A minibinder for the ribonuclease P protein component of Micrococcaceae

The surface to picture is a beta strand with helices on either side, rich in arginine and lysine, with a small nonpolar patch among the charges. It belongs to our target, the ribonuclease P protein component from Micrococcaceae, and it was covered by an 89-residue minibinder. Every structure and outcome here was computed, so statements about binding reflect predicted interface quality, with no experiment behind them.

The target sequence: MLPQHQRIRTAAQFSDTQRSGSRFGNRNVVVSANIRTDAAEAPRAGFIVSKAVGNAVTRNRVKRRLRAIVTEVFDRDLGVDLSDGSIDLVVRALPASAHLDFDDLRESTTHAVHGALRKFMRRGQ

The starting binder: GKLTLEEALSEFLKNNPEDAKEVANAKSRADQFGEFSIKVFVVGDDELIIAVLKDNKWYFYDAEMDAEKVSAEEIWEIVKTFVEKELGQ

Co-folded model of the target and the binder:
């Protein structure tokens, strides 16, 4: 579970990531990433799951797994060099994500997070 | 016939009792935004449920955010931005 300060805590923060972030997807997830260089704050994440993923039980399971994976990525596997940035992520689960075991979901989600962050860094050039 | 958002949502909730229970007492707002008919439910402290109709197709999303300190107008702006990015051109 992400600590509260690592979640997208306000509507404005969530909207900013959706509006300004770089998007990268694979068959299982789509990630939007924004890095704000003016803030020295912990990374934050939000999660979106459509009804196409499954019923409420399935959607909750997918959200919990994605939260655990993103926490792990924030802790030790960002895949980019940030000297002074604050990361915001929004992770949207696609239906195929419900069918993966945890290790495959981790790999797929991590791939998309890295892709979104790298795309954001290139756009900033 | 033409599908309405309320018809699609009503049918979905009949077949999905856990979702029906979750939204039964949730505060909600419904309005038109361009080509979209949108209804949003605020569930507990950190969840939005978003139902959208566009072009006779409907969509349903479960989103996690901290809504405790956020005004109804701010929530509405988030939902419109999300819907436009996900379902707009």
């Amino acid at each position: 579970m992400l600590p509260q300060h690592q979640r997208i805590r306000t509507a404005a923060q969530f909207s900013d990531t959706q509006r300004s972030g770089s998007r990268f997807g694979n068959r299982n997830v789509v990630v939007s990433a924004n890095i704000r260089t003016d803030a020295a704050e912990a990374p934050r994440a939000g999660f979106i799951v459509s009804k196409a993923v499954g019923n409420a039980v399935t959607r909750n399971r997918v959200k919990r797994r994605l939260r655990a994976i993103v926490t792990e990525v924030f802790d030790r596997d960002l895949g980019v060099d940030l000297s002074d940035g604050s990361i915001d992520l929004v992770v949207r689960a696609l239906p195929a994500s419900a069918h993966l075991d945890f290790d495959d979901l981790r790999e797929s989600t991590t791939h998309a997070v890295h892709g979104a962050l790298r795309k954001f860094m290139r756009r900033g050039q | 016939g033409k599908l309405t958002l309320e018809e699609a949502l009503s049918e979905f909730l009949k077949n999905n009792p856990e979702d029906a229970k979750e939204v039964a007492n949730a505060k909600s707002r419904a309005d038109q935004f361009g080509e979209f008919s949108i209804k949003v439910f605020v569930v507990g402290d950190d969840e939005l449920i978003i139902a959208v109709l566009k072009d006779n197709k409907w969509y349903f999303y479960d989103a996690e955010m901290d809504a405790e300190k956020v005004s109804a107008e701010e929530i509405w702006e988030i939902v419109k931005t999300f819907v436009e990015k996900e379902l707009g051109q």

The binder's fourth strand paired with the target's backbone at Phe47, Val49 and Lys51. Its third helix lay against target Ala11, Phe14 and Ile48, while its acidic side chains met target Arg7, Arg59, Lys63, Arg67 and Arg92. Each variant carried substitutions in the best binder so far, which I will call the parent.

1. With Val70Tyr, predicted binding stayed about where it was. The valine, in a binder loop, had rested against target Ala11. The larger tyrosine reached target Thr10 as well, and binder Glu64 gained packing against target Phe47. The extra contact brought no clear benefit, so the starting design remained the parent.

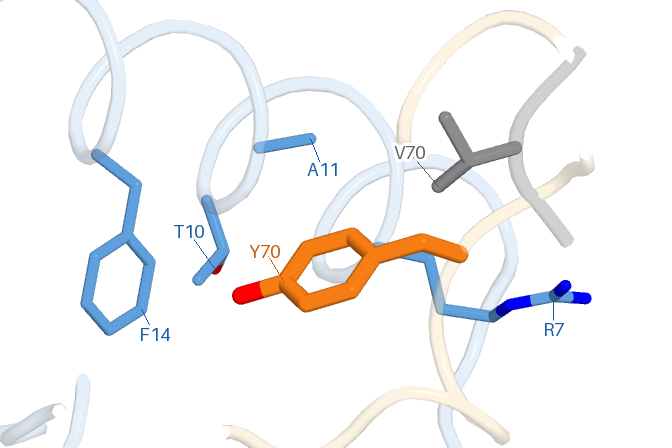
Val70Tyr beside target Arg7, Thr10, Ala11 and Phe14, with the old side chain gray, the new one orange and target residues blue. The close-ups each come from a single predicted structure, whose polar contacts are dashed; the text counts only contacts that most of the models share.

2. The binder with Asn16Thr/Asp62Leu/Ala63Leu was expected to bind far less avidly than the parent, and could not be placed reliably on the target. Loop residue Asn16 had made no lasting contact, and Ala63 had only grazed the target. Asp62, however, had paired with the backbone of target Val49 and formed salt bridges to target Arg59 and Lys63. Losing that carboxylate is a plausible cause, though the three substitutions came together.

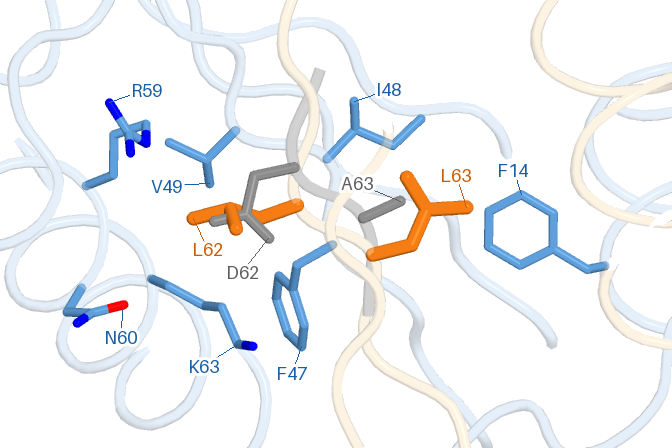
Asp62Leu/Ala63Leu among target Phe14, Phe47, Ile48, Val49, Arg59 and Lys63.

3. Asp19Val was predicted to impair binding severely. From the binder's second helix, the aspartate had formed a salt bridge with target Arg59, and with valine no dependable complex emerged. Valine has no charge to offer an arginine, and its branched side chain sits poorly in helices. Either could have mattered.

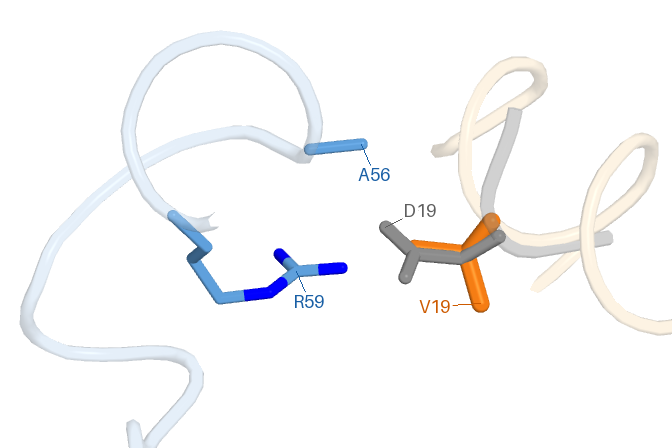
Asp19Val next to target Ala56 and Arg59.

4. With Trp58Phe, predicted binding went up, and this variant became the parent. Both rings, projecting from the binder's fourth strand, lay against target Lys51, whose long hydrocarbon stem suits an aromatic face. The smaller ring may have fitted more comfortably, but the partner was unchanged and the contacts do not explain the gain.

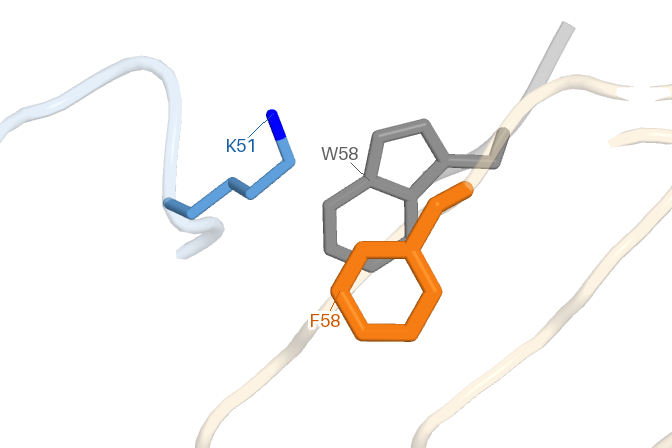
Trp58Phe alongside target Lys51.

5. The binder with Glu18Arg was expected to bind much less avidly than its new parent. The glutamate, in the second helix, had merely brushed target Ala56, yet the arginine variant found no convincing position on the target. Direct contacts do not account for this. One possibility is that reversing the charge brought repulsion from so basic a surface.

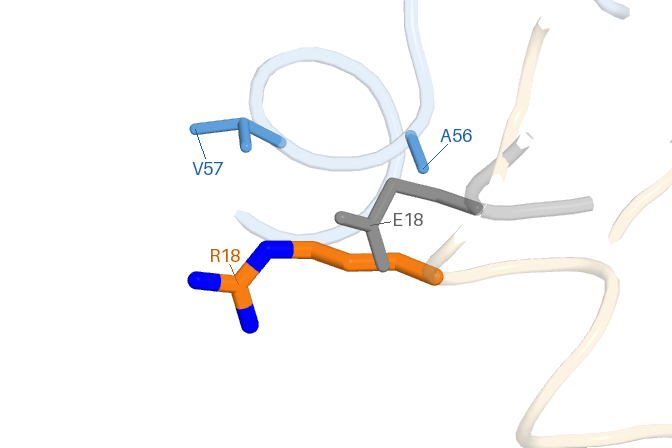
Glu18Arg near target Ala56 and Val57.

6. Phe60Glu greatly impaired modelled binding, leaving no trustworthy arrangement of the two proteins. This fourth-strand phenylalanine had shared a backbone hydrogen bond with target Lys51 and leaned against both that lysine and target Arg59. Glutamate might seem a natural partner for them, but this particular parent apparently depended on the ring's packing.

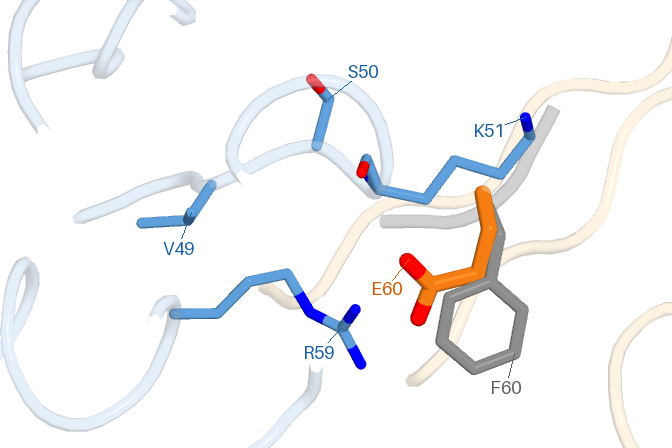
Phe60Glu with target Val49, Ser50, Lys51 and Arg59.

7. With Asp19Pro, predicted binding went down sharply, and the binder's placement became uncertain. Proline can distort a helix, and like valine it cannot make the salt bridge to target Arg59. Two different replacements had now fared alike, which suggests that the missing carboxylate was the shared problem.

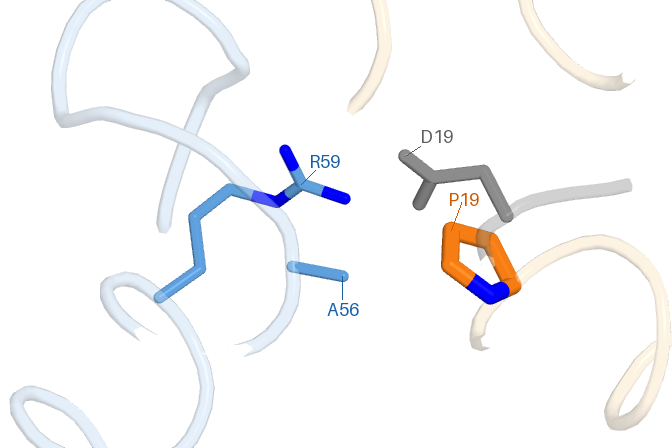
Asp19Pro next to target Ala56 and Arg59.

8. The binder with Glu68Ser/Val70Leu/Phe82Leu was expected to bind far more avidly than the parent, and all three substitutions were carried forward. In the binder's loop, position 68 made no stable contact before or after, while Leu70 settled against target Thr10, which valine had only skimmed. In the third helix, Leu82 kept phenylalanine's contact with target Ile48 and added target Phe14.

Elsewhere, binder Met65 reached target Ile8 and binder Glu77 engaged target Ala11 and Arg19, although binder Tyr61 left target Ile48. A closer nonpolar fit seems likely, but this variant alone could not divide the credit.

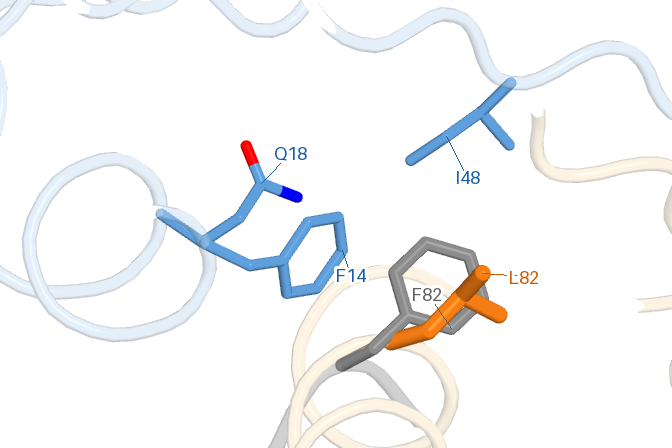
Phe82Leu among target Phe14, Gln18 and Ile48.

9. Ala63Leu was predicted to improve binding, and it joined the parent. Alanine, on the fourth strand, had scarcely reached target Phe47 and Ile48, whereas leucine extended to target Phe14, plausibly filling out the nonpolar cluster. Binder Glu64 gained target Met1, and binder Met65 exchanged target Phe14 for Arg9. This substitution had also been in variant 2, so suspicion there falls more heavily on its companions.

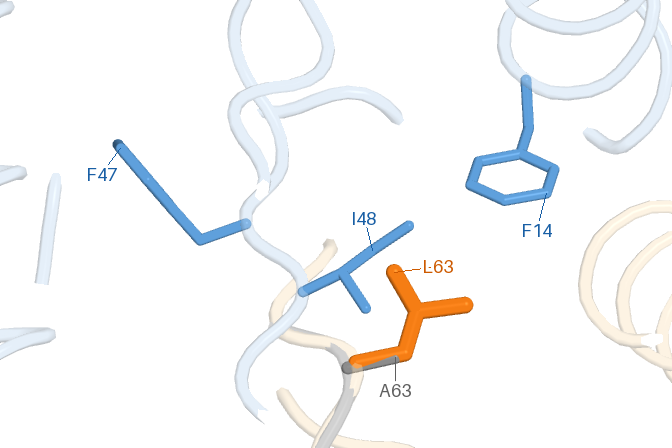
Ala63Leu facing target Phe14, Phe47 and Ile48.

10. With Lys85Ala, predicted binding stayed put, and the parent was kept. The third-helix lysine had lain against target Gln18 and hydrogen bonded to its backbone, but had also sat near the positive charge of target Arg23. Alanine hardly reached that glutamine. Lost contact and relieved repulsion may have cancelled out.

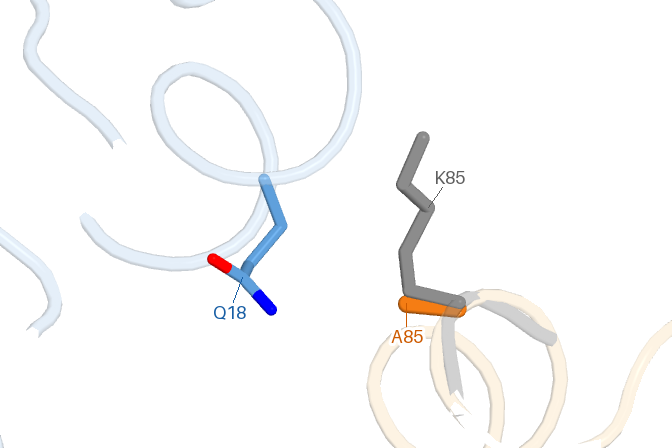
Lys85Ala beside target Gln18.

11. The binder with Thr81Val was expected to bind about as avidly as the parent, and was not adopted. Threonine, in the third helix, had nestled among target Phe14, Ser15, Gln18 and Arg19, hydrogen bonding to the serine and arginine. The similarly shaped valine kept the packing without those bonds, so shape appeared to matter more than the hydroxyl.

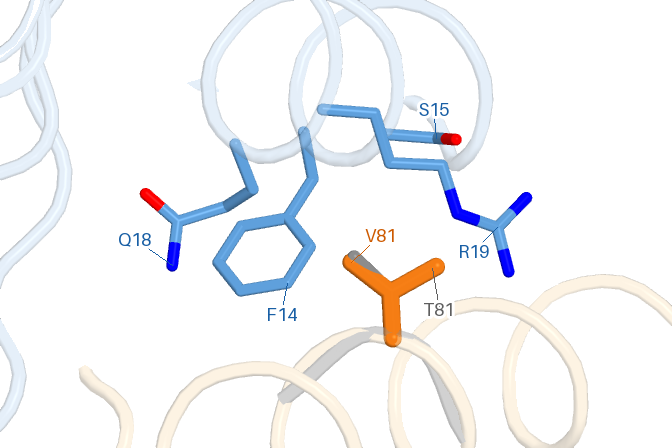
Thr81Val amid target Phe14, Ser15, Gln18 and Arg19.

12. Glu77Arg made no real difference to computed binding, and the glutamate stayed. Either side chain lay against target Ala11 from the binder's third helix. Both have a hydrocarbon stem that can supply such a contact, which may be why this position tolerated a reversal of charge.

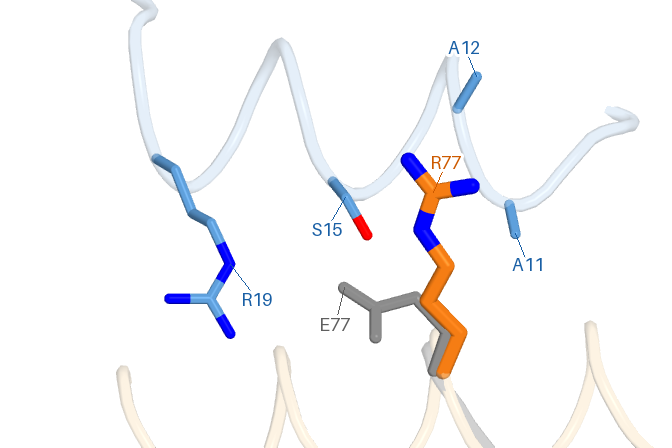
Glu77Arg near target Ala11, Ala12, Ser15 and Arg19.

13. With Tyr61Ser, predicted binding held roughly level, leaving the parent unchanged. The fourth-strand tyrosine had rested on target Ser50. Serine preserved that contact and added a hydrogen bond to the backbone of target Val49. The large ring seemed dispensable here, or else the new bond made up for it.

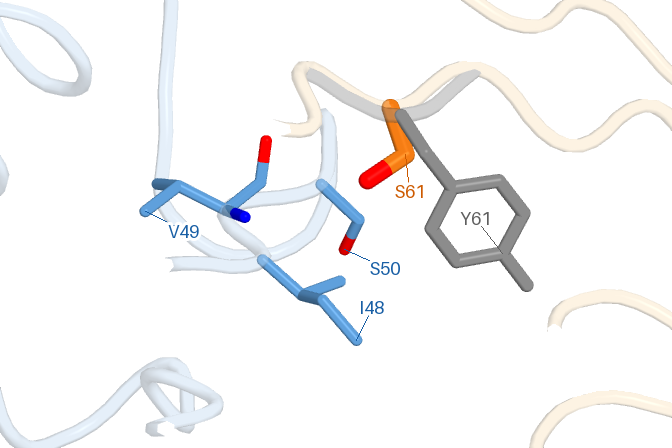
Tyr61Ser along target Ile48, Val49 and Ser50.

14. The binder with Leu82Phe was expected to bind less avidly than the parent. Restoring the original ring kept target Ile48 but traded target Phe14 for Gln18. The binder also lost packing at target Met1 and Thr10, while gaining contacts at target Ala56 and Val57, as though the bulkier residue had shifted it. This single reversal supports giving Leu82 some of the credit for variant 8.

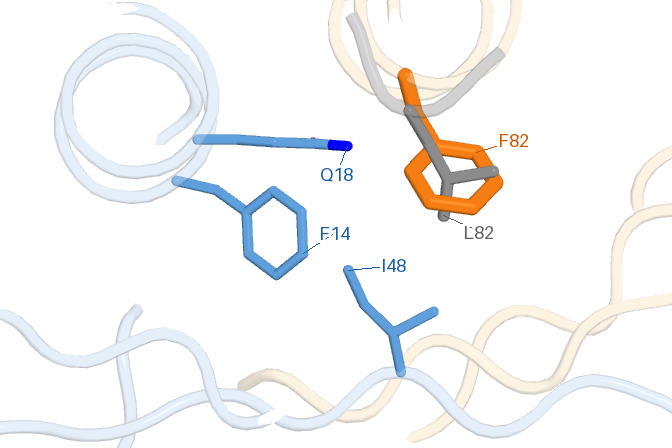
Leu82Phe among target Phe14, Gln18 and Ile48.

15. Leu82Lys was predicted to impair binding drastically, and no credible complex was found. Leucine had sat against target Phe14 and Ile48, both nonpolar. A lysine in that spot would presumably have to shed water without an acidic partner to compensate, a far greater penalty than phenylalanine's extra bulk.

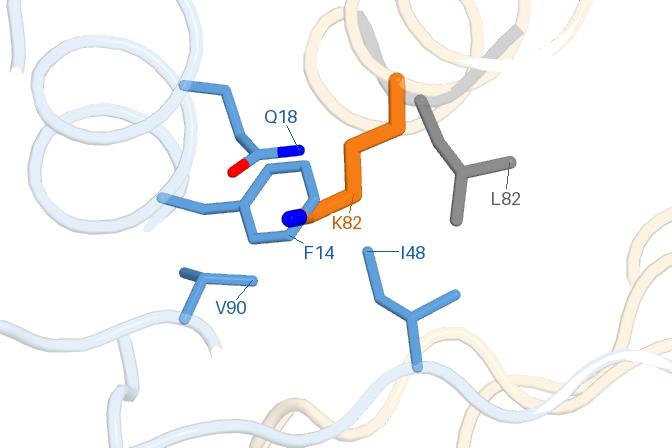
Leu82Lys, overlaid on the parent's pose, with target Phe14, Gln18, Ile48 and Val90.

16. With Glu84Lys, predicted binding remained much the same, and the parent stood. The third-helix glutamate had formed a salt bridge with target Arg19. Lysine found no regular partner, and neighboring binder Lys85 stopped packing against target Gln18. That bridge apparently contributed little, as is common where water competes for the charges.

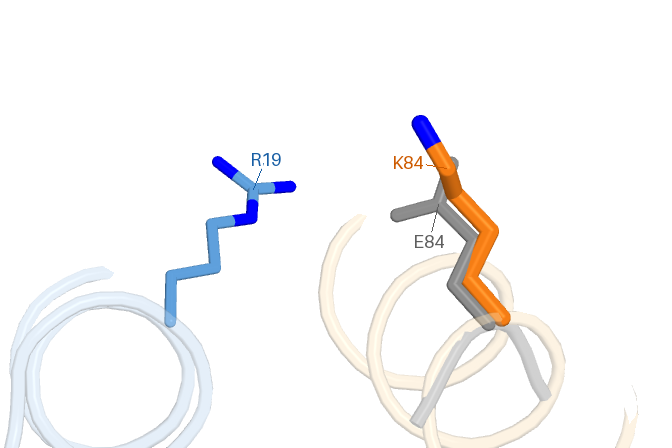
Glu84Lys beside target Arg19.

17. The binder with Leu70Pro/Glu74Lys/Glu86Pro was expected to bind far less avidly than the parent. In the loop, Pro70 lost the contact with target Thr10. In the third helix, Lys74 touched target Ala11 and Ala12 but lacked glutamate's hydrogen bond to the Ala11 backbone, and Pro86 gave up the salt bridge to target Arg92.

Packing at target Met1, Ile8 and Arg9 was also lost, with gains at target Ala56 and Val57. The prolines may have strained the binder's backbone, but no one substitution can be blamed.

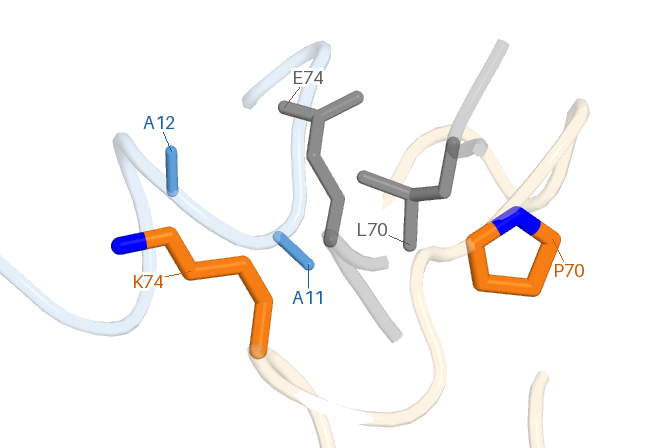
Leu70Pro/Glu74Lys near target Ala11 and Ala12, with the parent overlaid on the variant's pose.

18. Phe60Glu, made this time in the current parent, left predicted binding essentially unchanged and was not retained. Glutamate kept the backbone pairing and packing with target Lys51, added a hydrogen bond there, and replaced the ring's packing against target Arg59 with a salt bridge. Binder Asp62 lost its packing against target Lys63.

Recall how costly this substitution was in variant 6. The changes adopted since then may have anchored the binder well enough to accommodate it.

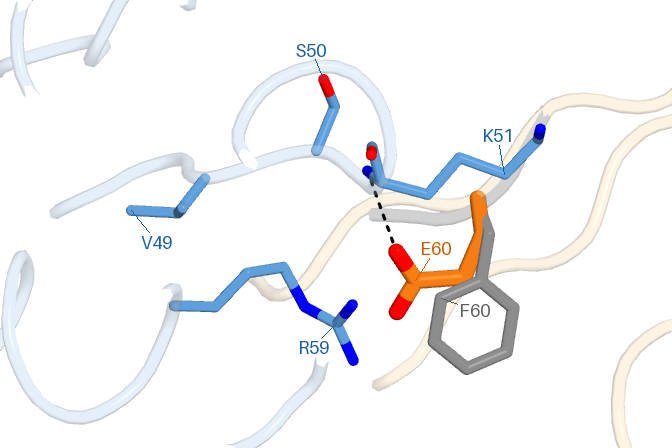
Phe60Glu in the later parent, with target Val49, Ser50, Lys51 and Arg59.

19. With Phe60Tyr/Ile78Glu/Lys80Leu, predicted binding fell steeply. Tyr60 preserved phenylalanine's contacts, and position 80 lost only a glancing touch on target Arg19. Ile78, in the third helix, had covered target Ala11 and Phe14. Glutamate stayed against that phenylalanine but left the alanine and hydrogen bonded to target Ser15.

The binder also lost packing at target Met1 and Ile8, while gaining contacts at target Val49, Ala56 and Asn60. A charge on the nonpolar patch is the likeliest explanation, although Ile78Glu was never tried alone.

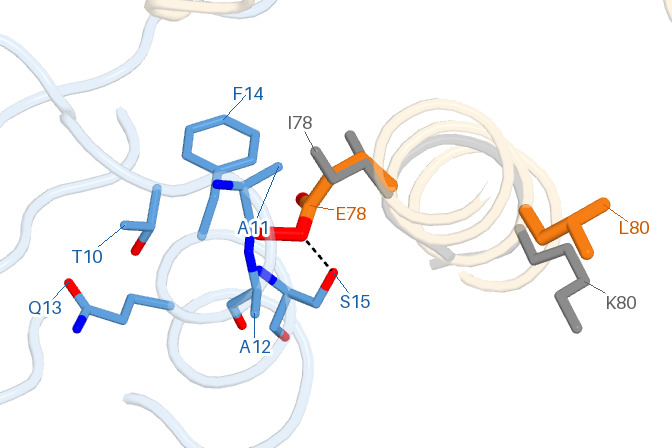
Ile78Glu/Lys80Leu beside the target stretch from Thr10 to Ser15.

The best design overall was variant 9, which carried Trp58Phe/Ala63Leu/Glu68Ser/Val70Leu/Phe82Leu. Its interface was modelled with confidence, and its predicted binding was far better than that of the starting design.

Its sequence: GKLTLEEALSEFLKNNPEDAKEVANAKSRADQFGEFSIKVFVVGDDELIIAVLKDNKFYFYDLEMDASKLSAEEIWEIVKTLVEKELGQ

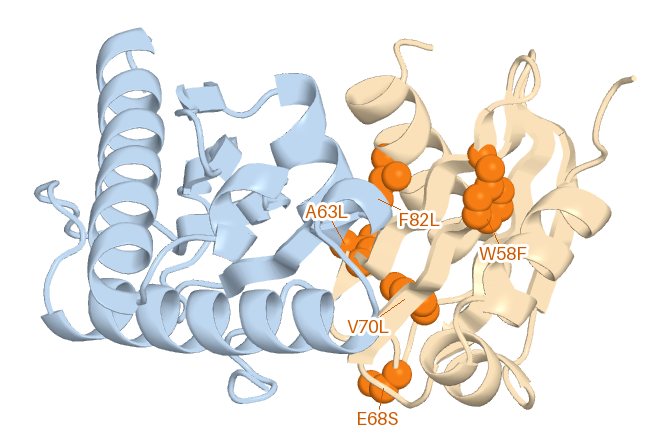
The whole final complex, with the target pale blue, the binder pale orange and side chains that differ from the start as orange spheres.

So what does this target want from a binder? The predictions favored a strand paired with target Phe47, Val49 and Lys51, surrounded by acidic side chains. Binder Asp19 and Asp62 met target Arg59, binder Glu47 and Asp62 met target Lys63, and binder Glu64 met target Arg67. Of these, Asp19 had the most direct support, and its neighbor Glu18 was strongly preferred to arginine. Against target Lys51, phenylalanine did better than tryptophan at binder position 58, while a ring at position 60 was the safer choice across parents.

The predictions also favored aliphatic side chains around target Phe14 and Ile48: leucine at binder positions 63 and 82, and probably isoleucine at 78. Binder Leu70 against target Thr10 belonged to the best arrangement, though its own contribution was never isolated. Binder positions 61, 77, 81, 84 and 85 each tolerated the one replacement tried.

The things to avoid, by these predictions, were charge or excess bulk on the nonpolar patch, loss of the acids near target Ala56 and Arg59, and, less certainly, prolines at the interface. A substitution tolerated in one parent could still be very costly in another.